The target was the CV_2116 domain-containing protein from Aliamphritea: MIKAQHKGFLIFAAPEELADGGKWSVRVLIQRNLNTASVSKQKYFRSKNTCDSREEAEAHSIFYALRVIDGKIPGQNTNSLFSVI

The starting binder was a 117-residue nanobody (VHH): DVQLVESGGGVVQPGGSLRLSCVASGYTSSSYLMGWYRQAPGKEREKVAHIFMDIFISYADSAKGRFTISRDESKNTVYLQMNSLRPEDTAAYYCRALNLFTSKTYWGQGTLVTVSS

In silico complex, binder last:
């Protein structure tokens, strides 16, 4: 699993091979990087894009996560990772 | 459009080292997955290494521990340091830029690496 860090988040590239074969989803897990015993929150984010290989999908997934964290994807953000409930 | 120019290939003995350079123009590093690929005669082109900014680096199994991909932002250059070279590393080496917004791929012209005694 490919792992990165950005602005206090952990990023795990998690592409999935699509049912029609040969294509891979752009899917990433974003987790708060907490150094305490506090409850960590995490969420999967998906782009509409697909890729022709797992390795390309991994790179796209990391790139997509950076954009979500930086607030550059309309309708997707990390706000729920800070909620109490 | 992105233009990629490779250099640094040559003939070396087994155990030797080479450093390949890929100078890129018309690109912004924050939008591109950069990589090195190679193609030996009669074989399919294969990944050697990928790099995205200072965040993501990946190597093919054959390159791990011997090759290092790096970049110099100020020179728009991506490097491949190749150490402990073996005859099976003989190939044309290509720089690749993948636009992460559009998925468009750009290739350089290649630089030849020959490892033989």

The site lay mainly on a helical stretch of the target from E55 to R67, with neighbouring residues near the N-terminus. It offered acidic side chains (E55, E56, E58), a largely nonpolar surface (A59, I62, F63, L66), and H60 and R67. The nanobody met it mostly through CDR2 and CDR3. In addition, binder L33 in CDR1 touched target A59, and binder K47 and R96 formed salt bridges with target E55 and E56, respectively.

All structures were computed, and every effect on binding is a prediction drawn from them. Residues are numbered sequentially along each chain, not by an antibody scheme. Each design was made from, and compared with, the parent sequence, meaning the best one up to that point.

## Design 1: position 101

The first edit was F to L at position 101 in CDR3, where the phenyl ring lay against target F63 and R67. Once it was in the sequence, predicted affinity was higher. Leucine kept both partners, so the contacts did not explain the gain, although a smaller nonpolar group may have fitted more easily. This design became the parent sequence.

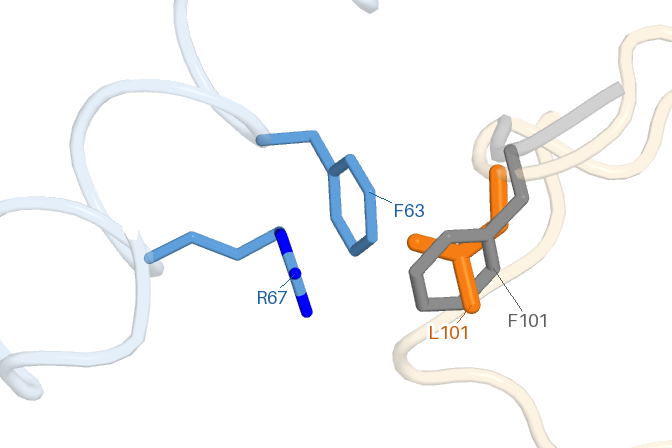
F to L at position 101 beside target F63 and R67, with the old side chain in gray, the new one in orange and target residues in blue. Each close-up shows one of several predicted models, with close polar atoms joined by dashes; the description keeps to bonds found in a majority of the models.

## Design 2: positions 30, 52 and 101

The binder was altered by S to T at position 30 (CDR1), F to Y at position 52 (CDR2) and L to I at position 101. S30 had grazed target F63, F52 had touched F63 and L66, and L101 had touched F63 and R67. The modelled grip was loosened. No reliable binding arrangement emerged, and the loss could not be assigned to any one edit.

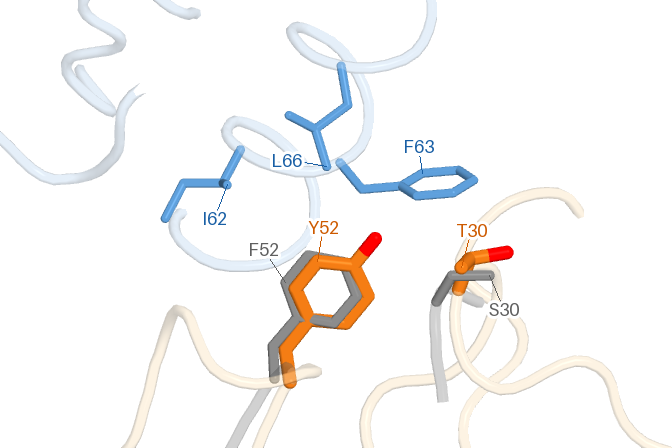
F to Y at position 52 and S to T at position 30, with target I62, F63 and L66.

## Design 3: position 100

L to K at position 100 replaced a CDR3 leucine that rested on target H60 and F63. With this edit, predicted binding went down sharply, and the binder could not be placed with confidence. Burying a charge against that partly nonpolar surface was probably costly.

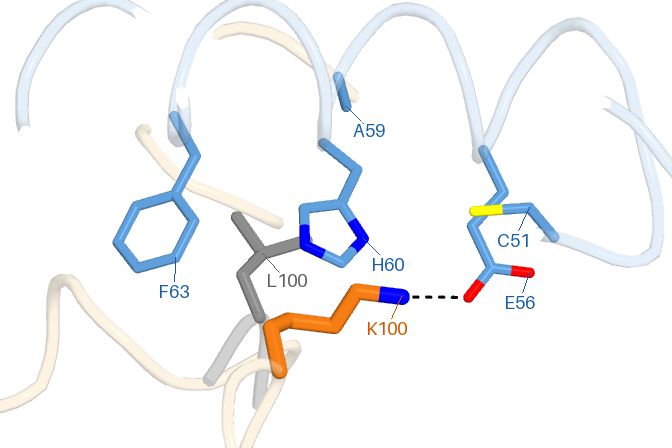
L to K at position 100, with target C51, E56, A59, H60 and F63.

## Design 4: position 100

L to F at position 100 put an aromatic ring in place of the leucine touching target H60 and F63. For this variant, computed affinity rose greatly. F100 kept those partners and also reached A59. In CDR2, binder H50 gained contact and a hydrogen bond with target E55, and binder I55 met target L66. The ring probably filled the space more completely and helped seat the neighbouring loop. The edit was carried forward.

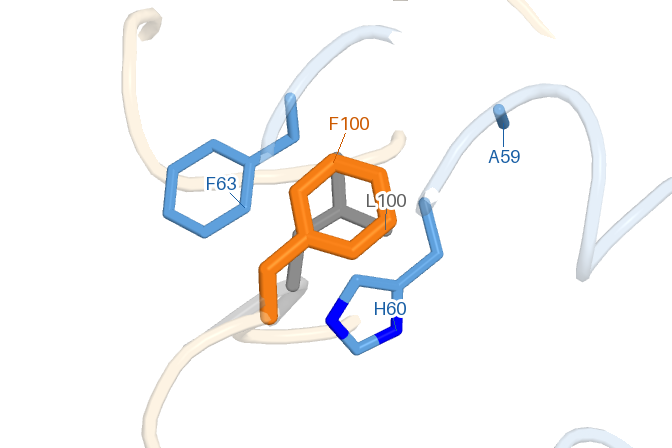
L to F at position 100, with target A59, H60 and F63.

## Design 5: position 58

In CDR2, S58 touched target E55 and hydrogen-bonded to it. When S to N at position 58 was introduced, predicted binding was weakened. Asparagine still touched E55 but made no hydrogen bond, and E55 also lost its hydrogen bond from binder H50 and its contact with binder F56. In this parent sequence, the shorter serine apparently suited the polar network better.

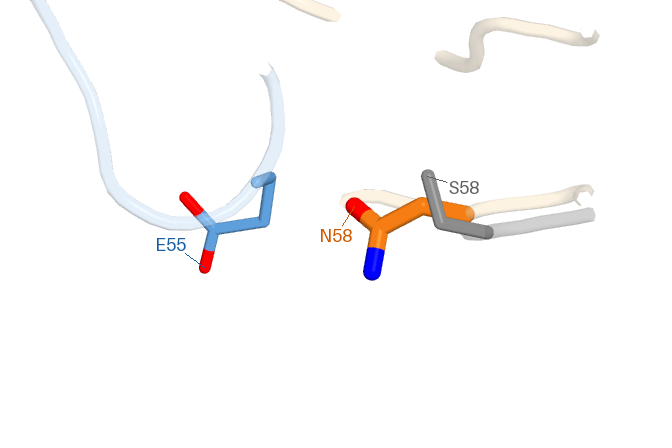
S to N at position 58, with target E55.

## Design 6: position 56

F to Y at position 56 added a hydroxyl to a CDR2 ring lying among target I2, E55, E58, A59 and I62. According to the model, binding was essentially unaffected. Tyrosine kept most of the packing and hydrogen-bonded to E58 and the backbone of E55, while binder L33 reached target E56. However, binder H50 and S58 lost their hydrogen bonds to E55, so gains and losses may have cancelled. The parent sequence was retained.

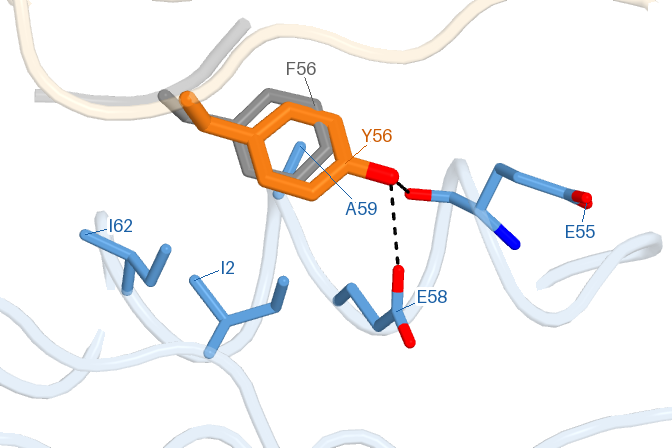
F to Y at position 56, with target I2, E55, E58, A59 and I62.

## Design 7: position 52

F to Y at position 52 was next made alone, on a ring that now contacted target I62, F63 and L66. With tyrosine in place, predicted affinity was about the same, and the edit was not kept. The ring held the same partners, suggesting that the hydroxyl was tolerated but added little. Binder H50 gained contact with target E56, while binder I55 lost L66.

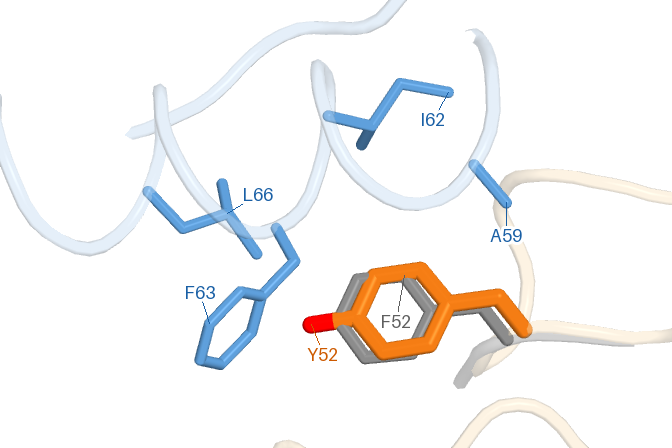
F to Y at position 52, with target A59, I62, F63 and L66.

## Design 8: position 100

The binder was altered by F to V at position 100, where the ring spanned target A59, H60 and F63. Its modelled grip was greatly loosened. Valine touched only H60, to which its backbone also hydrogen-bonded. Binder S31, F52 and M53 found new contacts, but F52 and I55 lost target L66, and F56 lost I62. Valine was probably too short to fill the space and hold CDR2 in position.

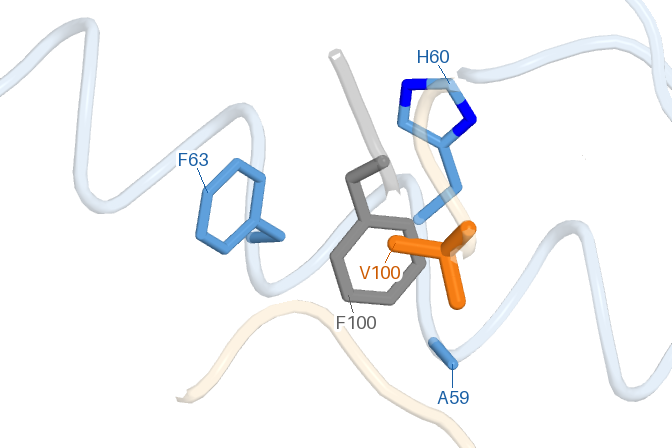
F to V at position 100, with target A59, H60 and F63.

## Design 9: position 100

F to W at position 100 enlarged the ring that sat against target A59, H60 and F63. With this edit, predicted binding went down steeply, and the model gave no dependable complex. The indole may have been too bulky, which suggested that aromatic character alone was not enough.

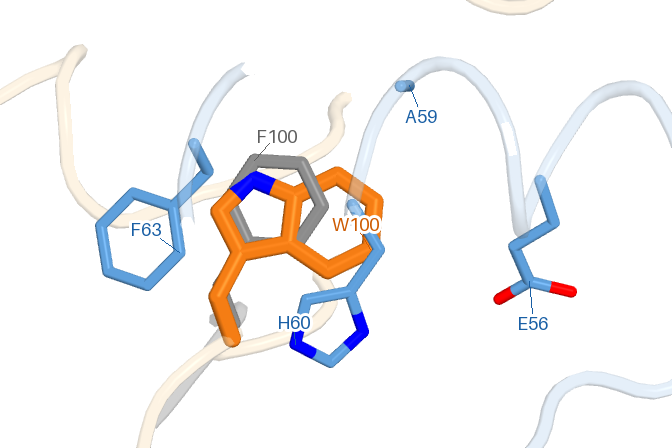
F to W at position 100, with target E56, A59, H60 and F63.

## Design 10: position 100

F to E at position 100 set an acid where the ring had met target A59, H60 and F63. For this variant, computed affinity fell far below that of the parent sequence, and the binder's placement was uncertain. Together with the lysine result, this suggested that the spot disfavoured a charge of either sign.

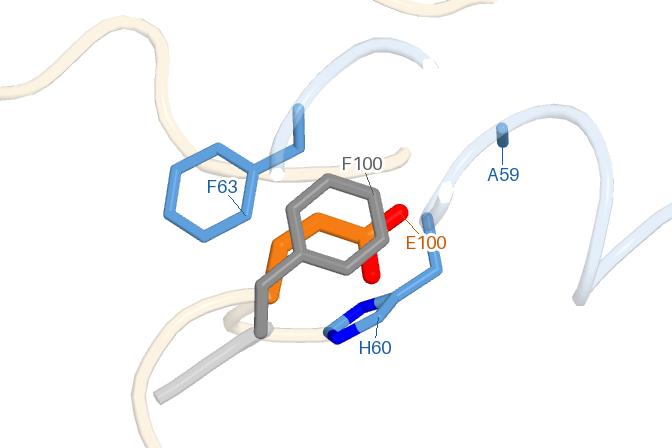
F to E at position 100, with target A59, H60 and F63.

## Design 11: position 52

F52 covered target I62, F63 and L66. When F to H at position 52 was introduced, predicted binding was greatly weakened. Histidine retained only F63, and binder F56 lost target E58 and I62. The smaller, more polar ring was probably a poor match for this hydrophobic patch.

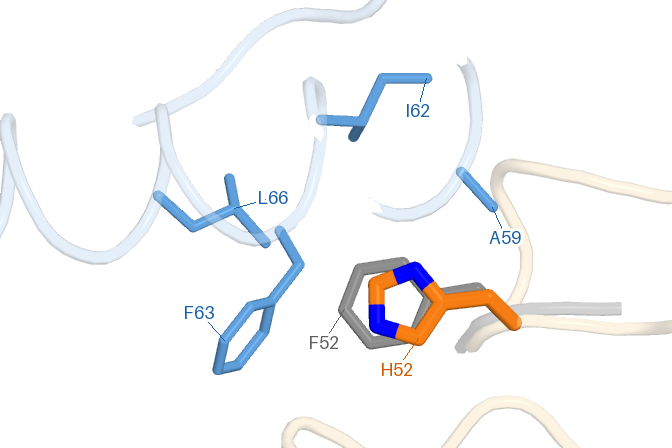
F to H at position 52, with target A59, I62, F63 and L66.

## Design 12: positions 56, 100 and 101

This design combined F to Y at position 56, F to L at position 100 and L to E at position 101. F56 had touched target I2, E55, E58, A59 and I62; F100 had touched A59, H60 and F63; and L101 had touched F63 and R67. According to the model, binding decreased greatly.

Y56 reproduced the gains and losses of design 6. L100 lost A59 but made a backbone hydrogen bond to H60, and E101 kept F63 and formed a salt bridge with R67. Reversing the favourable edit of design 4 plausibly contributed to the drop. The effect of E101 was not isolated, but the new polar bonds did not rescue the combination.

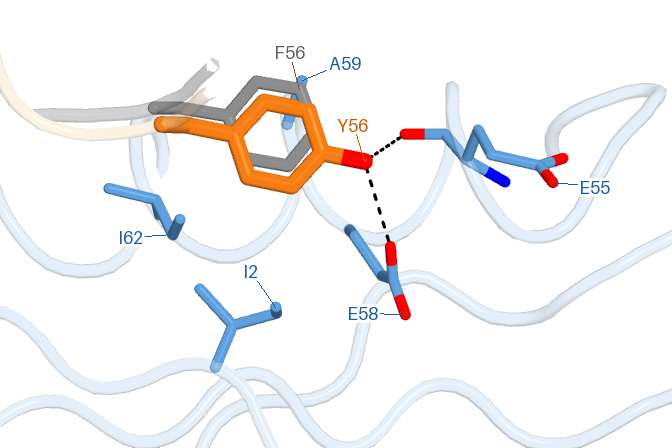
F to Y at position 56, with target I2, E55, E58, A59 and I62.

## Design 13: position 52

F to V at position 52 replaced the ring on target I62, F63 and L66 with a small branched group. Once it was in the sequence, predicted affinity was much lower. Valine touched only A59, and binder H50 and F56 both lost target E55. Being nonpolar was apparently insufficient without the reach of a six-membered ring.

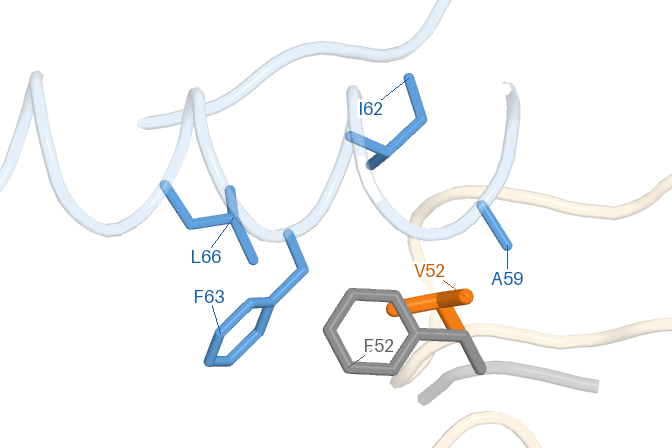
F to V at position 52, with target A59, I62, F63 and L66.

## Design 14: positions 50, 55 and 58

CDR2 was altered by H to M at position 50, I to L at position 55 and S to N at position 58. H50 and S58 had each touched and hydrogen-bonded to target E55, while I55 lay against I62 and L66. The modelled grip was tightened, and this design became the parent sequence.

M50 and N58 touched E55 without hydrogen bonds, and L55 kept I62 and L66 while extending to target A4. Better nonpolar packing may have outweighed the lost bonds, though no single edit could be credited. N58 alone had been unfavourable, so either the other edits compensated for it or its effect depended on its neighbours.

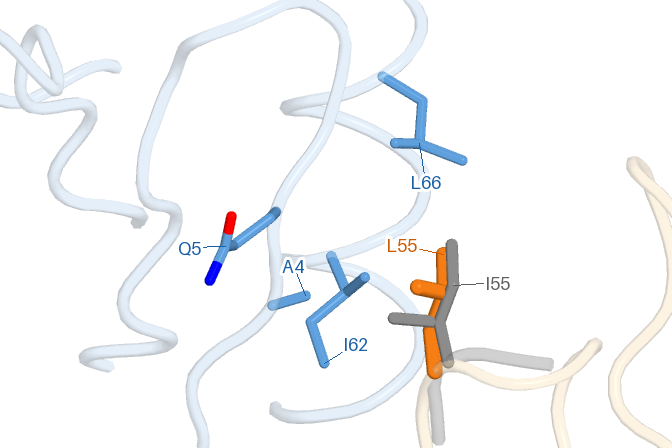
I to L at position 55, with target A4, Q5, I62 and L66.

## Design 15: position 101

L to M at position 101 exchanged the leucine on target F63 and R67 for an unbranched side chain. With this edit, predicted binding stayed about level. Methionine kept both contacts, consistent with a position suited to a medium-sized nonpolar group. Leucine was retained.

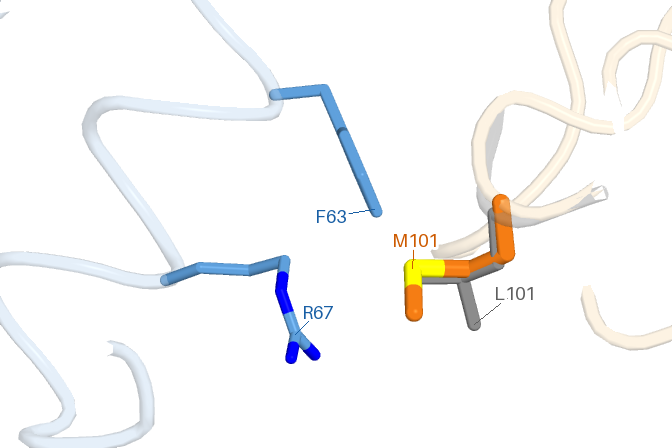
L to M at position 101, with target F63 and R67.

## Design 16: positions 56, 100 and 101

The edits were F to S at position 56, F to H at position 100 and L to R at position 101. F56 had contacted target I2, E58, A59 and I62, F100 had contacted A59, H60 and F63, and L101 had contacted F63 and R67. For this variant, computed affinity fell sharply, with no trustworthy binding mode. The combination probably removed too much hydrophobic surface, and R101 may have repelled target R67, but these effects could not be separated.

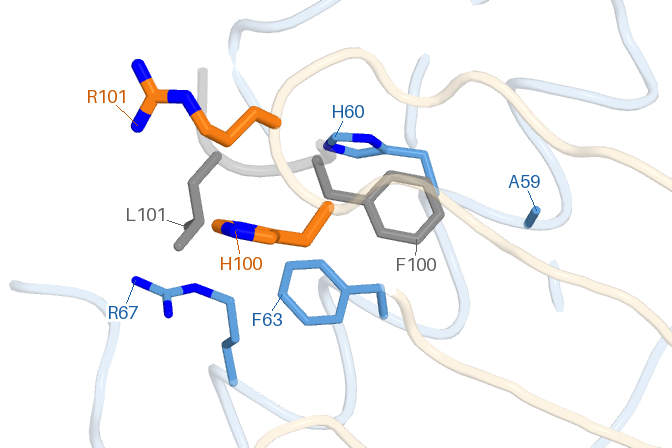
F to H at position 100 and L to R at position 101, with target A59, H60, F63 and R67.

## Design 17: positions 55, 58 and 100

This design carried L to T at position 55, N to Y at position 58 and F to I at position 100. L55 had met target A4, I62 and L66, N58 had met E55, and F100 had met A59, H60 and F63. When the edits were introduced, predicted binding was greatly weakened, and the complex could not be modelled reliably. Losing F100 was a plausible cause given the earlier variants, although the other edits may have contributed.

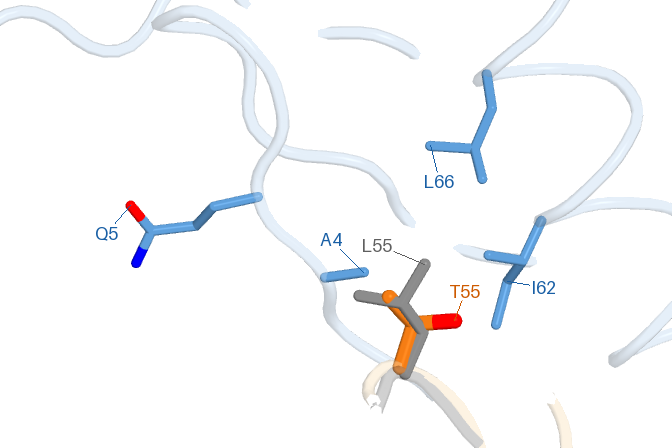
L to T at position 55, with target A4, Q5, I62 and L66.

## Design 18: positions 52, 55 and 58

The edits were F to I at position 52, L to M at position 55 and N to F at position 58. F52 had covered target I62, F63 and L66, L55 had covered A4, I62 and L66, and N58 lay beside E55. According to the model, binding decreased greatly, and the binder's position was left unresolved. The result was consistent with a need for the ring at position 52, without isolating it.

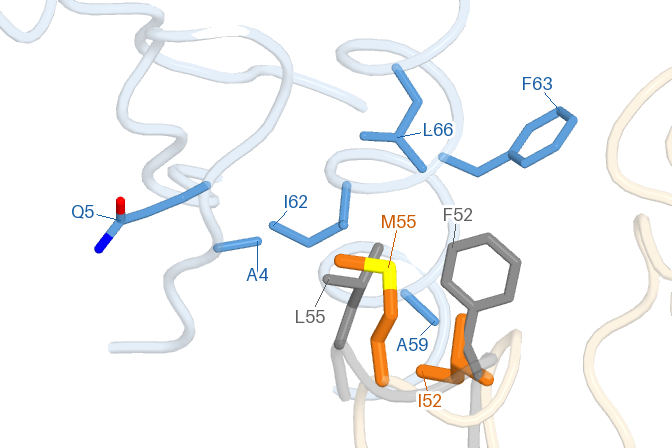
L to M at position 55 and F to I at position 52, with target A4, Q5, A59, I62, F63 and L66.

## Design 19: position 56

F to H at position 56 changed the ring lying against target I2, E58, A59 and I62. Once it was in the sequence, predicted affinity was lower. Histidine kept I2, A59 and I62 but lost E58. It probably offered less nonpolar surface than phenylalanine or tyrosine, and the edit was not kept.

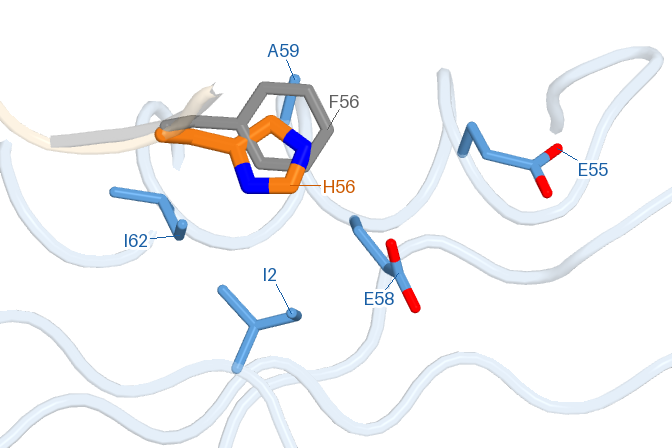
F to H at position 56, with target I2, E55, E58, A59 and I62.

## Final sequence and target preferences

The best sequence overall was that of design 14: DVQLVESGGGVVQPGGSLRLSCVASGYTSSSYLMGWYRQAPGKEREKVAMIFMDLFINYADSAKGRFTISRDESKNTVYLQMNSLRPEDTAAYYCRALNFLTSKTYWGQGTLVTVSS

It differed from the start by M50, L55, N58, F100 and L101. Its interface was modelled with confidence, and its predicted binding was far stronger than that of the starting nanobody.

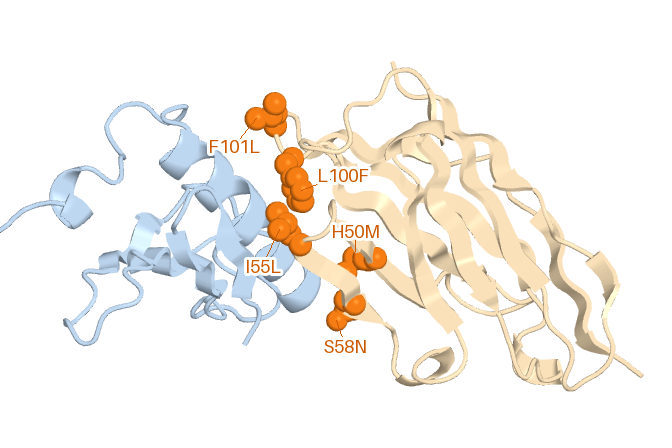
The whole final complex, with the target in pale blue, the binder in pale orange and the side chains that differ from the start as orange spheres.

The predictions favoured a binder that covered the nonpolar face of the target helix with well-sized hydrophobic groups. Binder position 100, against target A59, H60 and F63, was best served by phenylalanine; leucine, valine, tryptophan and charged residues all did much worse. Position 52, on target I62, F63 and L66, and position 56, on target I2, E58, A59 and I62, each favoured phenylalanine or tyrosine. Position 101, beside target F63 and R67, suited leucine or methionine.

Around this core, binder L55 reached target A4, I62 and L66, and binder M50 and N58 touched target E55, a set supported only in combination. Binder L33 and the salt bridge from binder R96 to target E56 were present at both start and finish but were never varied. The predictions argued against shrinking the rings at positions 52, 56 and 100, enlarging or charging position 100, and giving up nonpolar packing in the expectation that new hydrogen bonds or salt bridges would compensate.